# Designing a nanobody against an MmcQ/YjbR family protein

The target was an MmcQ/YjbR family DNA-binding protein from Pseudomonadota.

Target sequence: MVAASKGITPHQVEALCGHWPGVTRDIKWGAELVFSVGSKMFVVMPVDGGRIAFKVEDDRFLELTDQPGIIASPYLARARWVSVVEPQRFTAKELSEHIRTAYGLVRARLTKKLQAELGEWPLPKEKHE

Starting nanobody, numbered sequentially rather than by an antibody scheme: QVQLAESGGGLVQAGGSLRLSCAASGRLSDKINEGWFRQAPGKERDFVAGIFGLFGATYYADSVKGRFTITRDNYKNTLYLQMDSLKPEDTAVYYCKGSYFEDGDGTIDEVWGQGTLVTVSS

Here is the predicted structure of the unmutated complex.
Amino acid sequence: MVAASKGITPHQVEALCGHWPGVTRDIKWGAELVFSVGSKMFVVMPVDGGRIAFKVEDDRFLELTDQPGIIASPYLARARWVSVVEPQRFTAKELSEHIRTAYGLVRARLTKKLQAELGEWPLPKEKHE
Amino acid sequence: QVQLAESGGGLVQAGGSLRLSCAASGRLSDKINEGWFRQAPGKERDFVAGIFGLFGATYYADSVKGRFTITRDNYKNTLYLQMDSLKPEDTAVYYCKGSYFEDGDGTIDEVWGQGTLVTVSS
């Protein structure tokens, strides 16, 4: 690989997921940008950027936490969250796919009624991005 | 269950320094986030500085970067805020806050201290 790719900025994360069905945005502690679906967070990052944390699949947790620059999120490992502490090791595209997966995982655990109100995910024909 | 108590506030001249302490007591759980907020009269509580466990890092509000330093003494279970080069606009009641992991259902509780007043005179 050539030089390490740039990570992802808070602006890029908001542009990526801010319009997804049922997504809400909050700044906690004046410093943490949090995106949630159904009042359950799926991605968190500092407002000044750099690092990012999100929920991952159970069967990918060990693989991801074995990679340089990714750790089990403290106190949220049982919930299968990881923290990307060296985001420069990953492209914005790679990180965006993790965020998309996190949204899907979190919305899938919401009540069936709420999932129905949110509509279909992933959206048909959106996968060409 | 967790109780937070701030101390170290007082009156100080502009350009001076203070160190605030936040002692944690009671039933202590694993801490996820801990930090300092401040509230000037008639204003909302604003974030000042924090230690964020999810990222293993410290963060500061832009208005205090380079002047304030947050640290933790794990032996004393105490959070500190060193405030240097104080300005009159730093006048506020300073609160510490912690987010704690609750065993049982894995929820996160947020706890506030009672506050300590810092007055910076010109």

All structures and changes in binding described here were computed, and none was measured.

## CDR1 and CDR2

Round 1 combined G35L and Y59L. The binder's Gly35, in CDR1, had grazed target Trp29, while Tyr59, in CDR2, had rested against target Pro46 and Asp48. The variant came out behind in the prediction and was dropped. It could not be placed reliably on the target, so contacts could not show whether added bulk at 35 or the missing ring at 59 was responsible.

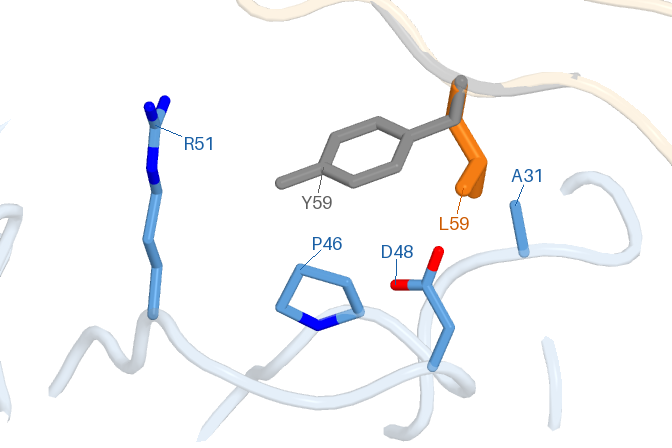
Y59L laid onto the parent's pose, with the old side chain gray, the new one orange, and target Ala31, Pro46, Asp48 and Arg51 blue. Each close-up shows one of several predicted models, with close polar atoms joined by dashes; the discussion ignores those that don't recur across predictions.

Round 2 tried N33A and I108N. In CDR1, Asn33 had touched target Trp29 and hydrogen-bonded to target Glu32; Ile108, in CDR3, had no lasting contact. The modelled interaction got stronger, and this design became the parent. Ala33 kept the tryptophan contact without the hydrogen bond. Binder Ile32, Phe52 and Leu54 reached target Met41, Val44 and Trp81 respectively, although Phe52 left target Ala31. A smaller residue at 33 may have let the loops settle onto nonpolar surface, but neither edit was tested alone.

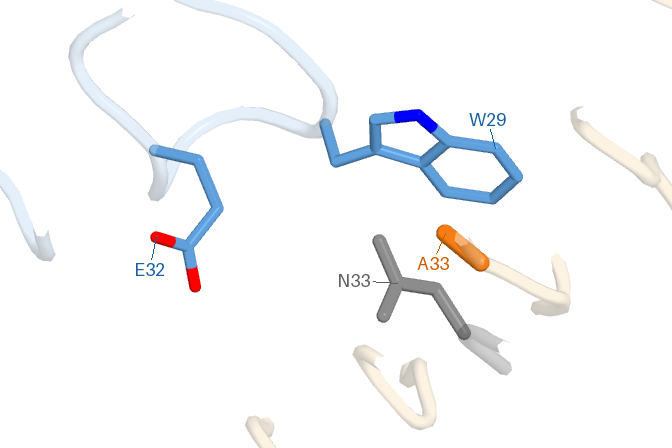
N33A beside target Trp29 and Glu32.

Round 3 paired L54E with D103G. Leu54, in CDR2, had nestled among target Val44, Ala53, Leu76 and Trp81, with a backbone hydrogen bond to target Ser83. Asp103, in CDR3, had no consistent partner. The predicted loss was large, and the parent stayed. No dependable pose emerged, but burying a carboxylate among hydrophobic groups strips away its water without compensation, which made Glu54 the likelier cause.

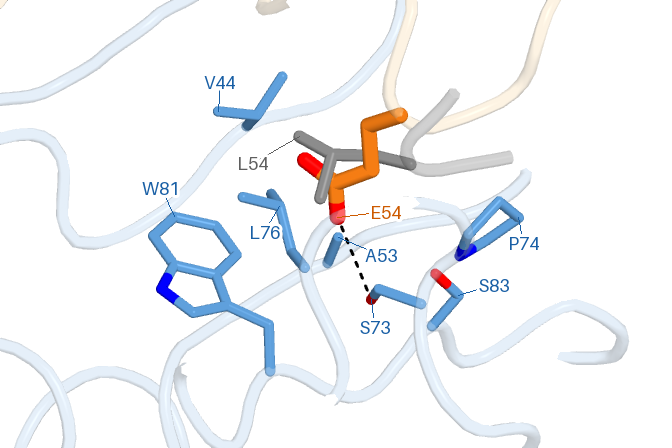
L54E among target Val44, Ala53, Leu76, Trp81 and Ser83.

Round 4 changed two CDR2 neighbours, with F52S and G53R. Phe52 had lain against target Trp29, Glu32 and Val44, and Gly53 had skimmed target Ser73, Pro74 and Tyr75. This design was predicted to bind more tightly, and both edits were carried forward. Ser52 hydrogen-bonded to target Glu32, and Arg53 leaned on target Tyr75. CDR1 also rearranged: Ile32 left target Met41 and replaced binder Asp30 against that tyrosine, while Glu34 took over from Ala33 at target Trp29. A small hydroxyl plausibly suited the target's carboxylate better than a phenyl ring did, though the credit belonged to the pair.

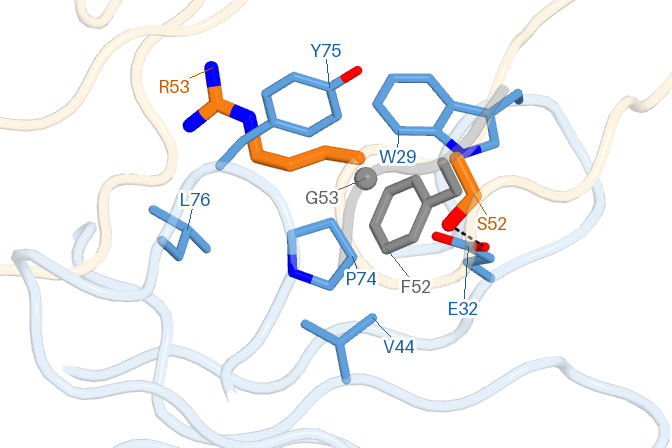
F52S and G53R with target Trp29, Glu32, Val44 and Tyr75.

Round 5 introduced S52W and G104P. Ser52 had been bonded to target Glu32, and Gly104, in CDR3, had made a backbone hydrogen bond to target Arg109. The modelled interaction got weaker, so neither edit was kept. Trp52 covered target Trp29, Glu32 and Val44, much as phenylalanine had, and Pro104 held no stable contact. Both hydrogen bonds were gone, and either the bulky ring or proline's constraint on the backbone could explain the result.

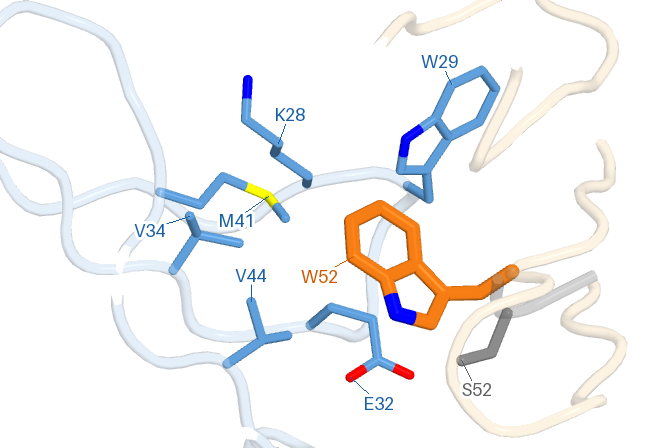
S52W near target Trp29, Glu32, Met41 and Val44.

## Binder Tyr59 and the CDR3 loop

Round 6 made the edits Y59S and G106R. In this parent, Tyr59 lay against target Trp29, Ala31 and Glu32 and hydrogen-bonded to that glutamate. Gly106, in CDR3, brushed target Lys40, Met41 and Trp81. The result was a predicted loss, leaving the parent in place. Ser59 reached only target Ala31, while Arg106 met target Met41. Serine was probably too short to put its hydroxyl where tyrosine's had been, and a positive charge near target Lys40 may have added to the cost.

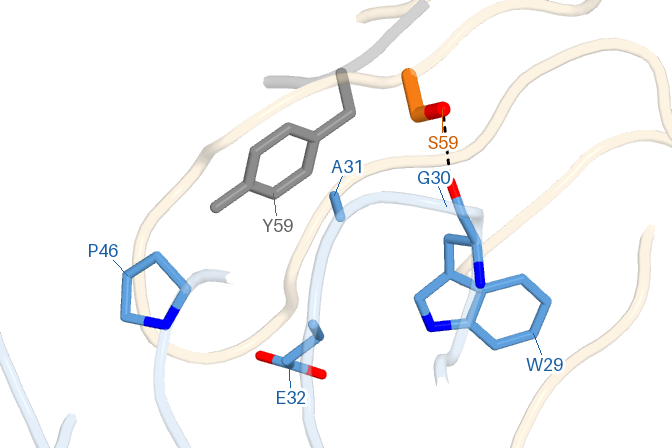
Y59S facing target Trp29, Gly30, Ala31 and Glu32.

Round 7 brought together R53V and T107Y. Arg53 had rested on target Tyr75, and Thr107, in CDR3, had made glancing contact with target Ser39, Lys40 and Met41. Predicted binding was essentially unchanged, and the parent was retained. Val53 still met target Tyr75, and Tyr107 lay against target Lys40. This suggested that position 53 supplied nonpolar contact more than charge, unless the two edits had offset each other.

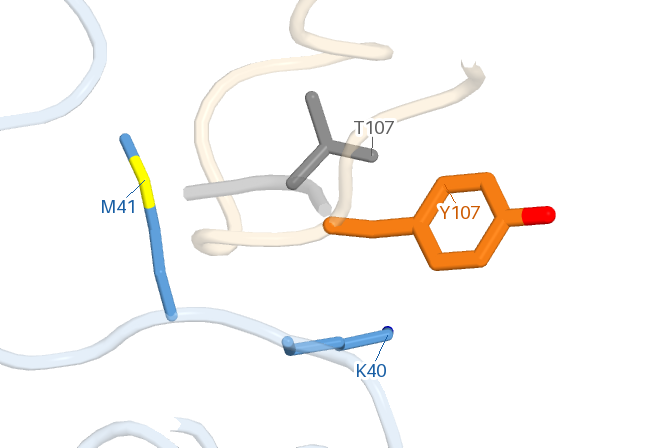
T107Y beside target Lys40 and Met41.

Round 8 tested Y59W and G106D, replacing the tyrosine bonded to target Glu32 and the glycine at the edge of target Met41. The variant was predicted to bind more weakly and was set aside. The nanobody shifted, with Trp59 touching target Ala31 and Glu32 but making no hydrogen bond. Asp106 contacted target Lys28 and Met41 and hydrogen-bonded to target Ser36, while the backbones of binder Gly104 and target Met41 bonded to each other. These additions apparently did not make up for the altered fit around position 59.

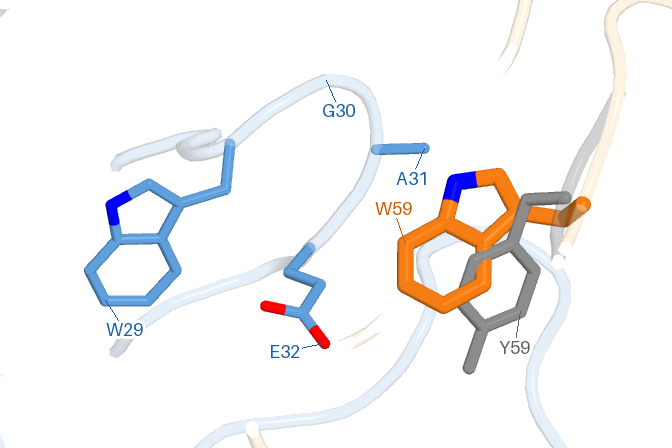
Y59W with target Trp29, Gly30, Ala31 and Glu32, the parent laid onto the new pose.

Round 9 combined Y59K and E102A. Tyr59 had spanned target Trp29, Ala31 and Glu32, whereas Glu102, in CDR3, had no regular contact. The design came out far behind in the prediction and was discarded. Lys59 touched only target Ala31, and Ala102 remained unengaged. Lysine formed no salt bridge with target Glu32 despite its opposite charge, so losing tyrosine's ring and hydroxyl seemed the main cost.

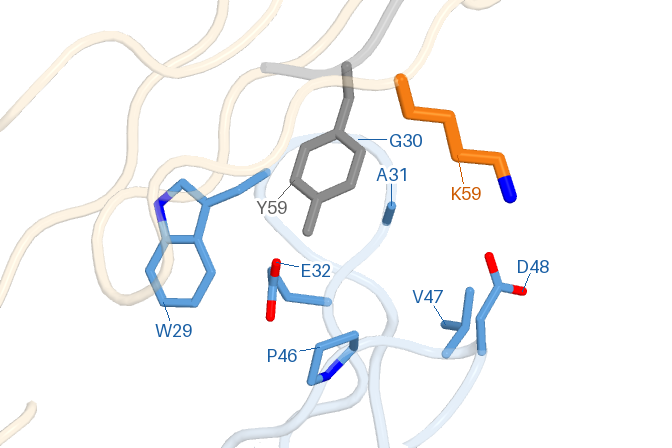
Y59K near target Trp29, Ala31, Glu32 and Asp48.

Round 10 tried Y59D and T107A. Tyr59 had held the same patch around target Glu32, and Thr107 had lightly touched target Ser39 through Met41. A large predicted loss followed, and the parent stood. In a shifted pose, Asp59 met target Gly30 and Ala31, Ala107 found no partner, and binder Leu54 lost its backbone bond to target Ser83. Binder Ser52 and Phe101 gained packing against target Glu32 and Tyr75 respectively. A short acidic side chain probably both covered less surface and repelled the target's glutamate.

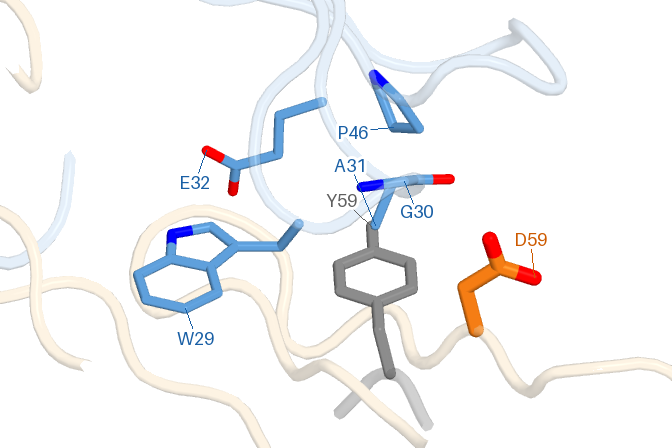
Y59D with target Trp29, Gly30, Ala31 and Glu32.

## The loops around target Leu76, Arg78 and Glu32

Round 11 installed two tyrosines, L54Y and D103Y. Leu54 had occupied the hollow lined by target Val44, Ala53, Leu76 and Trp81. Asp103 by now had a salt bridge with target Arg78 and a backbone hydrogen bond to target Arg109. The prediction came out about level, and the parent was kept. Tyr54 preserved leucine's contacts and added target Met41, while Tyr103 only skimmed target Arg78, Ala79 and Arg109. The hollow seemed to accept an aromatic ring more readily than a charge, although a gain at one site could have masked a loss at the other.

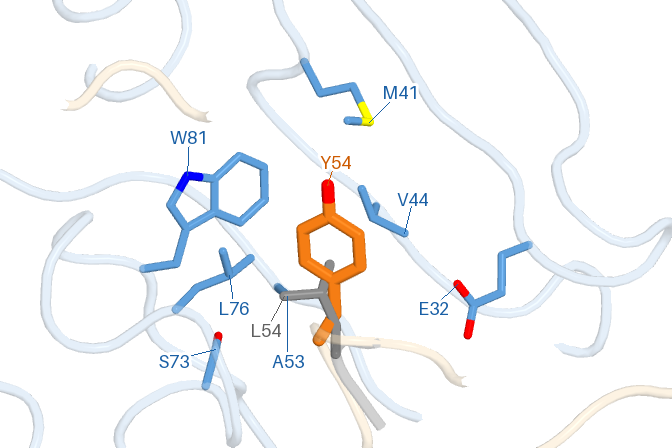
L54Y among target Met41, Val44, Ala53, Leu76 and Trp81.

Round 12 paired Y59D with F101M. Tyr59 had been bonded to target Glu32, and Phe101, in CDR3, had pressed on target Leu76. The modelled interaction got weaker, and the edits were dropped. Met101 kept the leucine contact, but Asp59 scarcely reached target Trp29, Gly30 and Ala31. Binder Leu54 again lost its bond to target Ser83. The same disruption with a different companion edit pointed toward the aspartate.

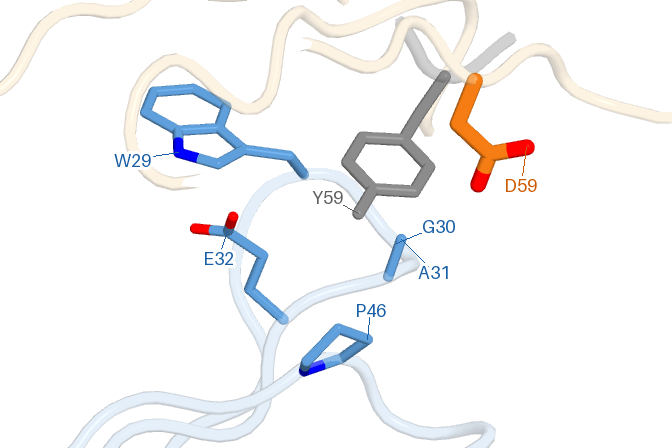
Y59D beside target Trp29, Gly30, Ala31, Glu32 and Pro46.

Round 13 made S52K and Y59S, changing two CDR2 residues that had each hydrogen-bonded to target Glu32. The variant was predicted to bind far more weakly and was not carried forward. Its placement was too uncertain for contacts to be read. Removing both of the glutamate's partners was a plausible cause, and a long lysine may have fitted poorly where serine had sat.

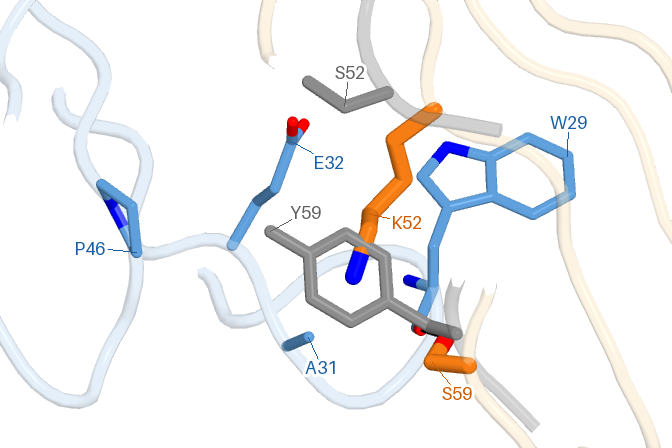
Y59S and S52K with target Trp29, Ala31, Glu32 and Pro46.

Round 14 altered CDR3 with D103F and G104S. Asp103 had formed the salt bridge to target Arg78, and both old residues had made backbone hydrogen bonds to target Arg109. The design came out ahead in the prediction and became the parent. Phe103 lay against target Arg78 and Ala79, and Ser104 kept its backbone bond. Binder Ile32 moved from target Tyr75 to Leu76, binder Ala33 and Lys97 replaced Glu34 against target Trp29, and binder Leu54 gave up its bond to target Ser83. Ring packing may have been worth more than the salt bridge. However, tyrosine at 103 had hardly engaged in round 11, so Ser104 or the wider rearrangement could also have mattered.

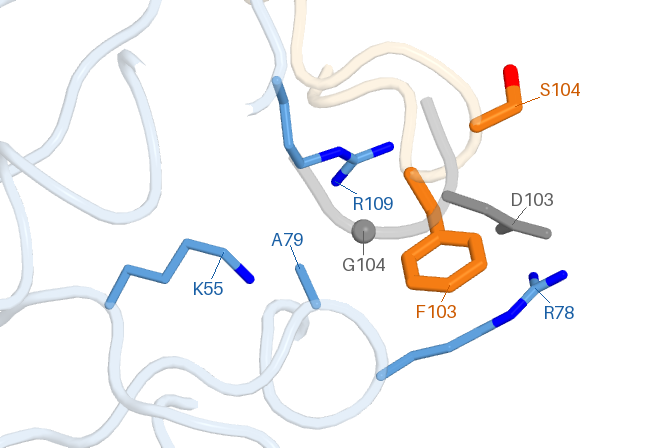
D103F and G104S near target Lys55, Arg78, Ala79 and Arg109.

Round 15 combined E34M and F101W. Glu34, in CDR1, had just grazed target Trp29, while Phe101 now fitted among target Met41, Leu76 and Ala79. The predicted loss was large, and the parent remained. Met34 was as peripheral as the glutamate had been, and Trp101 retained only target Met41. Binder Ile32 lost target Leu76, and binder Phe103 lost target Arg78. The larger indole probably failed to fit and displaced its neighbours, though a contribution from Met34 could not be excluded.

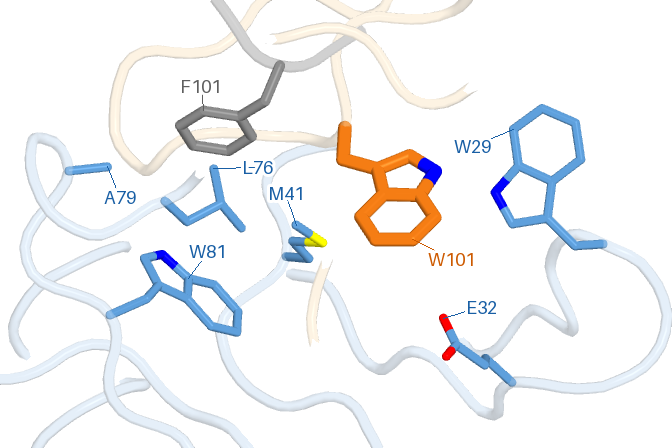
F101W among target Met41, Leu76, Ala79 and Trp81.

## The whole interface

The best design was the one from round 14, carrying N33A, F52S, G53R, D103F, G104S and I108N. It was predicted to bind far more tightly than the start, with moderate confidence in the modelled interface.

Final sequence: QVQLAESGGGLVQAGGSLRLSCAASGRLSDKIAEGWFRQAPGKERDFVAGISRLFGATYYADSVKGRFTITRDNYKNTLYLQMDSLKPEDTAVYYCKGSYFEFSDGTNDEVWGQGTLVTVSS

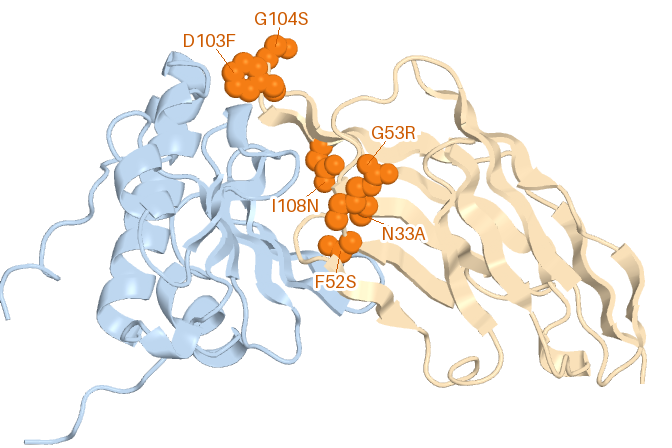
The final complex, with the target pale blue, the binder pale orange, and side chains that differ from the start as orange spheres.

The predictions favored a binder that offered target Glu32 two hydroxyl groups, from a small Ser52 and an aromatic Tyr59, and surrounded target Trp29 with Ala33, Phe37, Phe47, Lys97 and Ser99. They favored an uncharged, largely hydrophobic residue at 54, either leucine or tyrosine, while arginine or valine served at 53 against target Tyr75. Binder Phe55, never edited, covered a broad patch including target Val44, Met45, Pro46 and Ile52.

In CDR3, the preference was for phenylalanines at 101 and 103, against target Met41, Leu76, Arg78 and Ala79, and a small residue at 104 with a backbone bond to target Arg109. Binder Asp105 added a backbone bond to target Lys40, and binder Glu110 a salt bridge to target Lys28, though neither was varied.

With the caution that edits always came in pairs, the predictions disfavored every tested replacement of Tyr59, large side chains at 52, an acid at 54, tryptophan at 101 and proline at 104.